# Designing a minibinder for a fungal MPN domain-containing protein

The target is an MPN domain-containing protein from fungi.

Target sequence: MRLPHVLQEQFLSLARPNTLKNIETCGILAGNLKNNVLTITTLILPKQTGTSDTCSTENEEDLFEFQNKHDLLTFGWIHTHPTQSCFLSSVDLHTHCSYQLMLPEAIAIVCSPSQTPNFGIFRLTDPPGLDIISTCRAERAFHTHPDKPIYTDASDTGFIEMINFDVNVVDLR

Starting binder, the first reference: RTLEERLSEMVERSYRENRGYLAADPRFARQFDSAVDKIFERAKTNSPADMLVIAHQTLRYLGQRFKRVAARRRQ

Here is the predicted structure of the unmutated complex.
């Protein structure tokens, strides 16, 4: 998967007003597939509502119509942890499960500007993480998972190539 | 089997899985039809391997979005 070098810097700049208020920002990583090569070309900022530890997208119908019109596939998502460390919470794991069921190569990027490390690229393990999360009931969202890693660094288990291209920003907020 | 036949099978399966949503809301039906049109249009210029991935994601994306939108309307 090809990922623009400037993505983190661009996303943090766009997220800065919310980050200063300790509010999460989220974005969609979109692009094209050609000859089995996935290229992230576009960062979409959907209309959204954030808190200090969640972010939820709104107007998903408009998001779909935009992506369909412009032939944009979804390759994952990106969000900020304004004050928290670089990790996937239980809510984040369930969110990413939906992306990874649509595309096995889907990634979750976390930006933690006040922490070290300040950036992470993650995926659910398959197995066992994808099965565990996809069969998890809502009332069990707070339960302890088995002694197996549920998610991992995507750069360790998948091919991610950094590229020197600009990212197209589509701000639908 | 031809790419067109394989894509048609994927579309038919997705239609069956989402039948309730498509029957309940004309906007869902229009979005589904629009996505299907784009799948077959793109098949003209993309390799078969790429198109199977593109179609799979497109149809899964729709199904997940229909469920989320319908759940919000029940609120």
């Amino acid at each position: 998967m090809r990922l623009p070098h400037v993505l983190q810097e661009q996303f943090l700049s766009l997220a800065r007003p919310n980050t200063l208020k300790n509010i999460e920002t989220c974005g969609i990583l979109a692009g094209n597939l050609k000859n089995n090569v996935l290229t992230i070309t576009t960062l979409i900022l959907p209309k959204q509502t954030g808190t200090s530890d969640t972010c939820s997208t709104e107007n998903e119908e408009d998001l779909f119509e935009f992506q369909n019109k412009h032939d944009l596939l979804t390759f994952g998502w990106i969000h900020t942890h304004p004050t928290q460390s670089c990790f996937l919470s239980s809510v984040d794991l369930h969110t990413h499960c939906s992306y990874q069921l649509m595309l096995p190569e889907a990634i979750a990027i976390v930006c933690s500007p006040s922490q070290t490390p300040n950036f992470g690229i993650f995926r659910l393990t398959d197995p066992p993480g994808l099965d565990i999360i996809s069969t998890c009931r809502a009332e069990r969202a707070f339960h302890t998972h088995p002694d197996k890693p549920i998610y991992t660094d995507a750069s360790d288990t998948g091919f991610i190539e950094m590229i020197n291209f600009d990212v197209n920003v589509v701000d639908l907020r | 089997r031809t790419l067109e036949e394989r894509l048609s099978e994927m579309v038919e399966r997705s239609y069956r899985e989402n039948r309730g949503y498509l029957a309940a809301d004309p906007r869902f039906a229009r979005q589904f039809d629009s996505a299907v049109d784009k799948i077959f249009e793109r098949a003209k210029t993309n390799s078969p391997a790429d198109m199977l991935v593109i179609a799979h994601q497109t149809l899964r994306y729709l199904g997940q979005r229909f469920k989320r939108v319908a759940a919000r309307r029940r609120q």

All structures and binding effects described here are computed rather than measured.

## Binder helices 2 and 3 against target F64 to T74

Q: Binder Q57 lies against target L73 and T74 and hydrogen-bonds to the T74 backbone. What does Q57M do to affinity?

A: Nothing meaningful; predicted affinity holds steady, and the reference stays. Methionine gives up the hydrogen bond but touches target L73, F75 and L103, so nonpolar contact may offset the loss.

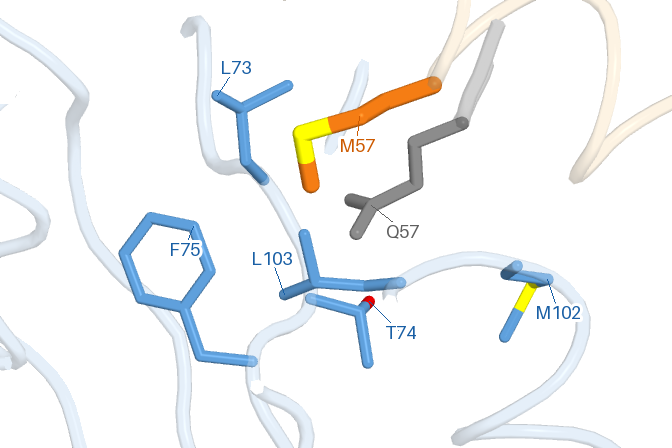
Q57M, with the old side chain gray, the new one orange, and target residues including L73, T74 and L103 blue. These views use one predicted model apiece and draw its polar contacts as dashes; the text counts only contacts that most of the models share.

Q: Binder K38 touches target N68 and forms a salt bridge with target D71, which binder R42 also contacts. How should the K38R/R42L variant rank?

A: Far below the reference in predicted binding. Both new residues still reach target D71, and R38 keeps the salt bridge, but it loses N68. Either mutation could be responsible.

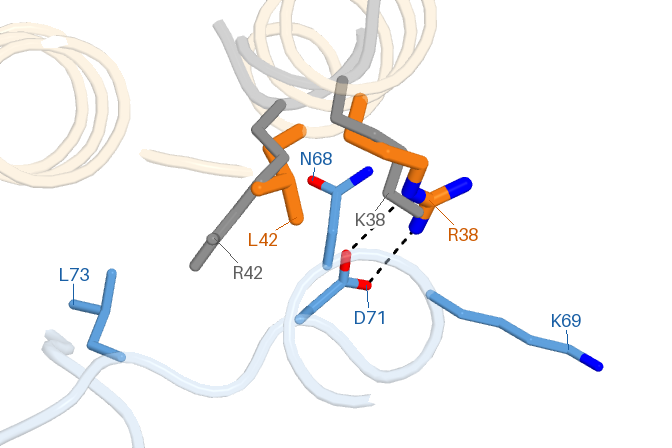
K38R and R42L beside target N68, K69 and D71.

Q: Binder R42 touches target D71, and binder Y61 rests on target F64 and M102. What would you expect R42P with Y61F to do to binding?

A: Probably weaken it greatly, the prediction says. P42 has no stable target contact, and F61 keeps only M102. Proline may disrupt helix 2, though its effect is not isolated.

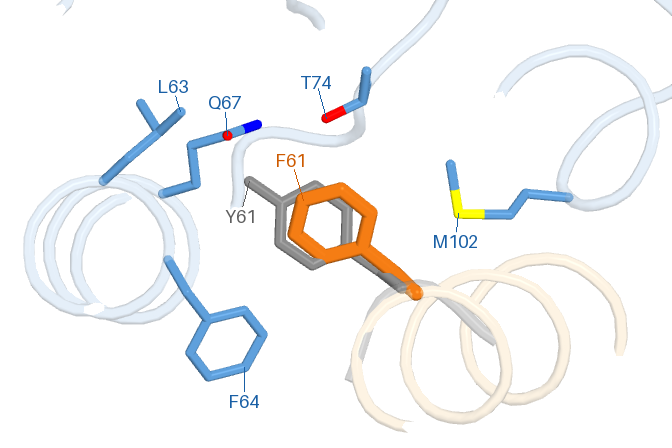
Y61F near target F64, Q67 and M102.

Q: Binder I54 sits against target L73. What does I54V do to affinity?

A: It lowers predicted affinity. Valine still touches L73 but, being one carbon smaller, may fit less snugly.

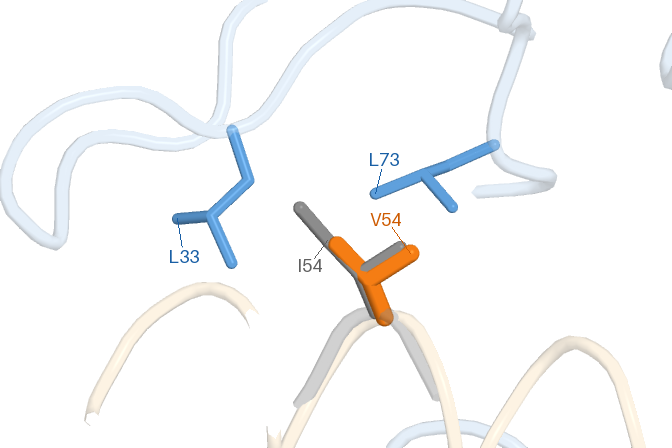
I54V beside target L33 and L73.

Q: Binder Q31, in helix 2, touches target F64. Where should Q31M rank?

A: Above the reference in predicted binding, so it becomes the new reference. Methionine spans target E61, F64 and E65, and binder A35 now meets F64 too. A flexible nonpolar chain probably suits this aromatic ring better than an amide does.

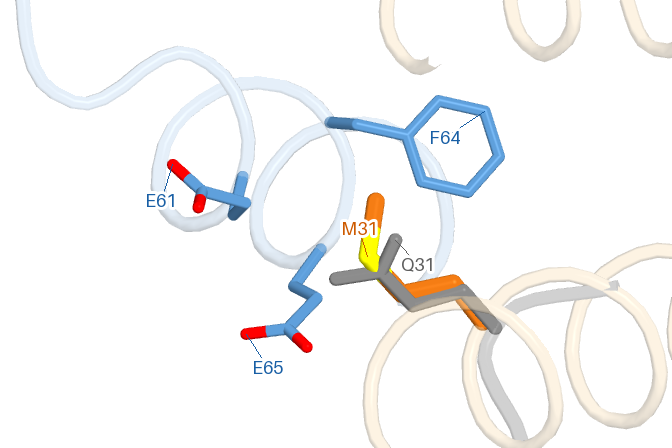
Q31M with target E61, F64 and E65.

## The target's acidic residues and M102

Q: In this reference, binder R73, late in helix 3, forms a salt bridge with target E61. How would you expect R73M to affect binding?

A: It is predicted to weaken it. Methionine finds no lasting partner, and binder V69 also loses E61, suggesting that the charge pair holds this end of the helix down.

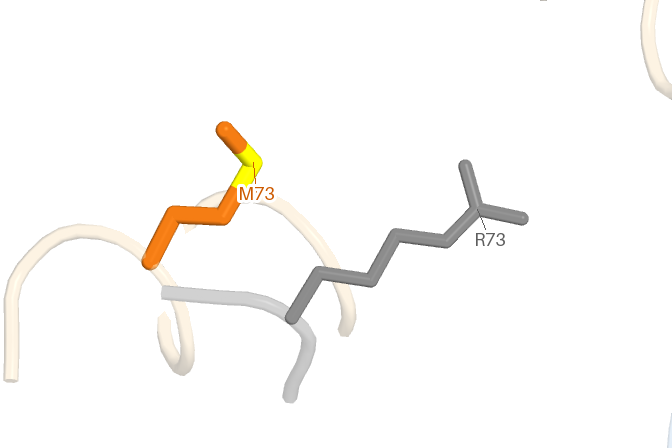
R73M, with the old binder laid onto the new pose and no target residue close enough to draw.

Q: Binder R42 touches target D71, and binder R60 touches target M102. What do R42Q and R60V together do to affinity?

A: Predicted affinity barely moves, and the reference stays. Q42 only grazes D71, while V60 keeps M102 and binder H56 gains contacts with target L101 and M102. Neither arginine seems essential, although opposing effects could cancel.

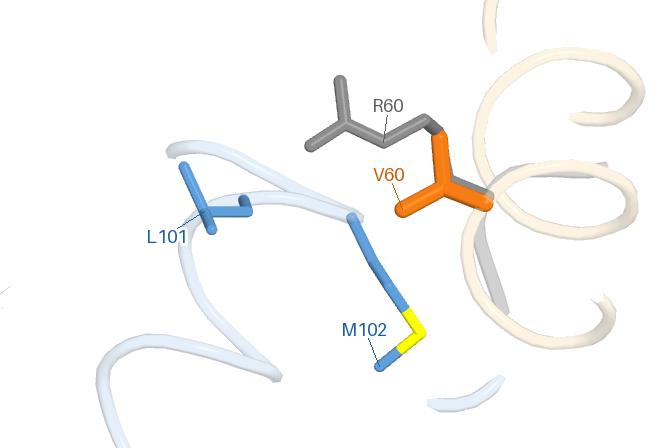
R60V beside target L101 and M102.

Q: Binder K38 engages target N68, K69 and D71, while binder R72 hydrogen-bonds to target S56 and the T57 backbone. How should K38I/R72P rank?

A: Far below the reference in predicted binding. The variant cannot be placed reliably, so its contacts are unknown. Removing a salt bridge and putting proline in a helix are both plausible causes.

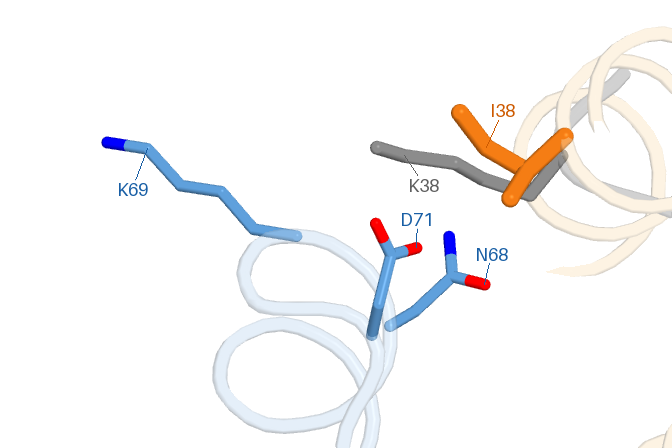
K38I, laid onto the earlier design's pose, near target N68, K69 and D71.

Q: Binder R60 and Y61 both touch target M102; Y61 also meets target F64 and hydrogen-bonds to target Q67. What would you expect R60V with Y61L to do to binding?

A: The pair is predicted to strengthen it, and both mutations join the reference. V60 and L61 rest on M102, binder H56 reaches target L101 and M102, and binder R65 gains target L63. Compact nonpolar side chains may suit the surface around M102. The earlier neutral variant containing R60V hints that Y61L matters, but neither is tested alone.

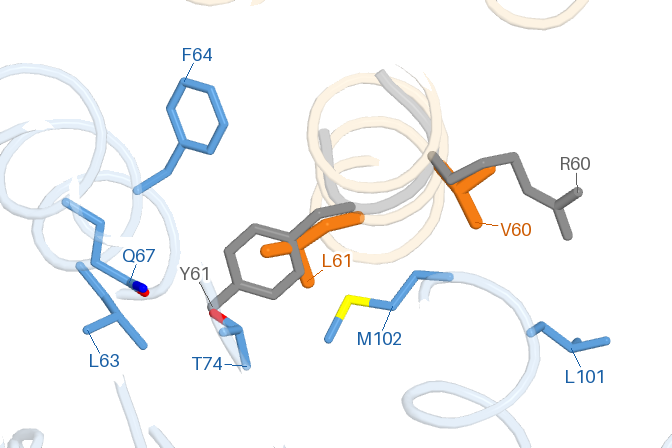
Y61L and R60V with target F64, Q67, L101 and M102.

Q: Binder Q57 now touches target L73, T74 and M102 and still bonds to the T74 backbone. What does Q57S do to affinity?

A: It raises predicted affinity and is carried forward. Serine keeps only M102, while binder L61 gains T74. Lost contacts do not explain an improvement; perhaps the smaller residue lets its neighbor settle closer.

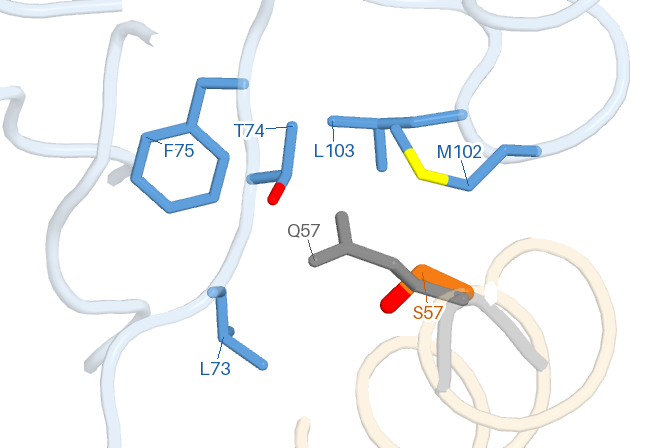
Q57S among target L73, T74 and M102.

Q: Binder K38 touches target N68 and pairs with target D71, while binder V60 meets target M102. Where should K38E/V60L rank?

A: Far below the reference in predicted binding, with no dependable bound structure. Glutamate would plausibly repel D71, though the larger leucine could also contribute.

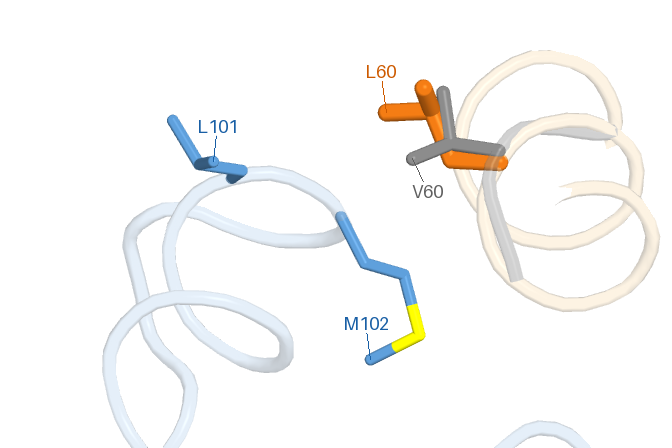
V60L, laid onto the earlier design's pose, beside target L101 and M102.

## Around target D71 and L73

Q: Binder R42 lies against target D71. What, if anything, would you expect R42K to do to binding?

A: Probably nothing; predicted binding is similar, and the reference stays. Lysine keeps the contact and adds a salt bridge to D71, which apparently brings little net benefit.

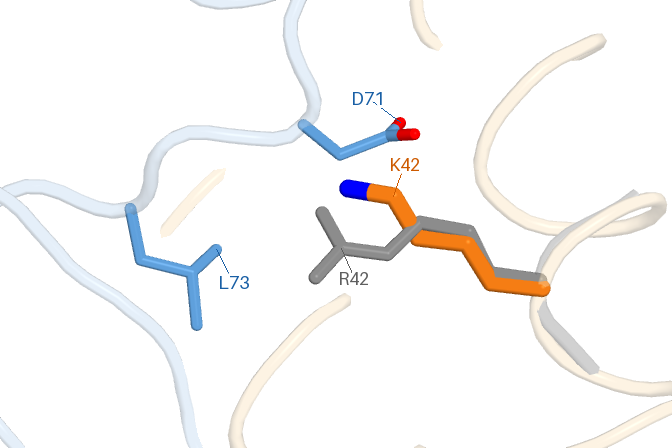
R42K beside target D71 and L73.

Q: Binder S57 touches target M102, and binder R68 forms a salt bridge with target E60. What do S57H and R68K do to affinity?

A: They lower predicted affinity. K68 keeps the bridge and adds a hydrogen bond to target T57. H57 restores glutamine's former contacts, while binder L61 loses target T74. That fits a preference for a small residue at binder position 57, but R68K may share the blame.

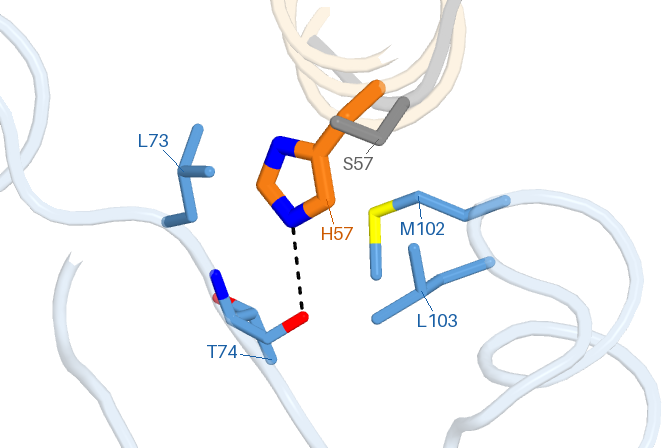
S57H among target L73, T74 and M102.

Q: Binder A35 touches target F64, and binder I54 touches target L73. How should A35I/I54M rank?

A: Far below the reference in predicted binding. No trustworthy placement emerges, so contacts offer no explanation. Extra bulk at 35 or a changed shape at 54 could spoil a close fit.

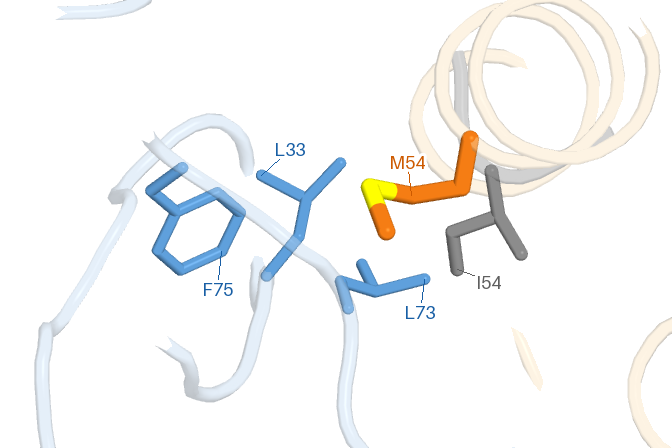
I54M, laid onto the earlier design's pose, near target L33, L73 and F75.

Q: Binder R42 contacts target D71 from helix 2. How would you expect R42N to affect binding?

A: It is predicted to weaken it greatly. The binder adopts a different pose, with N42 against target M102. Asparagine is a poor helix former and may unsettle helix 2.

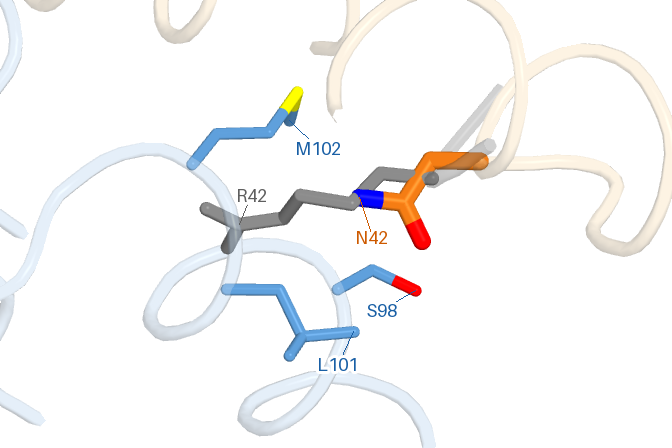
R42N, with the old binder laid onto the new pose, near target S98, L101 and M102.

Q: What does R42V, at the same contact with target D71, do to affinity?

A: It lowers predicted affinity sharply and leaves the bound arrangement uncertain. Valine branches close to the backbone, which may also disfavor the helix.

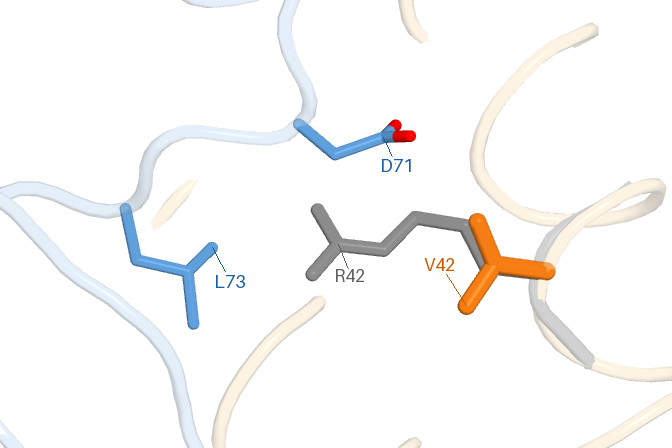
R42V, laid onto the earlier design's pose, near target D71 and L73.

Q: R42A trims the binder arginine beside target D71 to a methyl group. Where should this variant rank?

A: Level with the reference in predicted binding, so R42 stays. Alanine makes no persistent target contact, while the binder T45 backbone gains a hydrogen bond to target K34. Helix preference may therefore matter more here than touching D71. Leucine also favors helices, but its poor result comes paired with K38R.

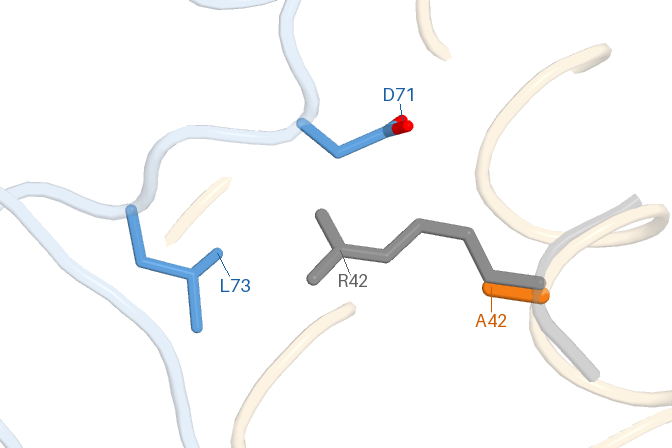
R42A beside target D71 and L73.

## The whole interface

The best design carries Q31M, Q57S, R60V and Y61L, and ranks far above the start in predicted binding.

Final binder: RTLEERLSEMVERSYRENRGYLAADPRFARMFDSAVDKIFERAKTNSPADMLVIAHSTLVLLGQRFKRVAARRRQ

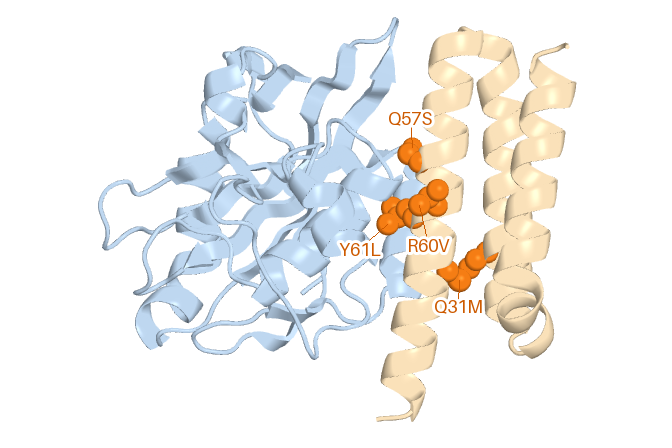
The final complex, with the target pale blue, the binder pale orange and side chains that differ from the start as orange spheres.

The predictions favor a closely fitted, largely nonpolar center. Binder M31, A35 and L62 cover target F64, binder I54 meets target L73, and a small S57 sits with compact V60 and L61 around target M102. At the edges, they favor positive side chains facing the target's acids, notably binder K38 at target D71 and binder R73 at target E61. Binder position 42 accepts helix-friendly arginine, lysine or alanine.

They disfavor asparagine or valine at binder position 42, valine at 54 and methionine at 73. Replacing K38, enlarging A35 and putting proline in the helices also look risky, although that evidence comes only from paired mutations.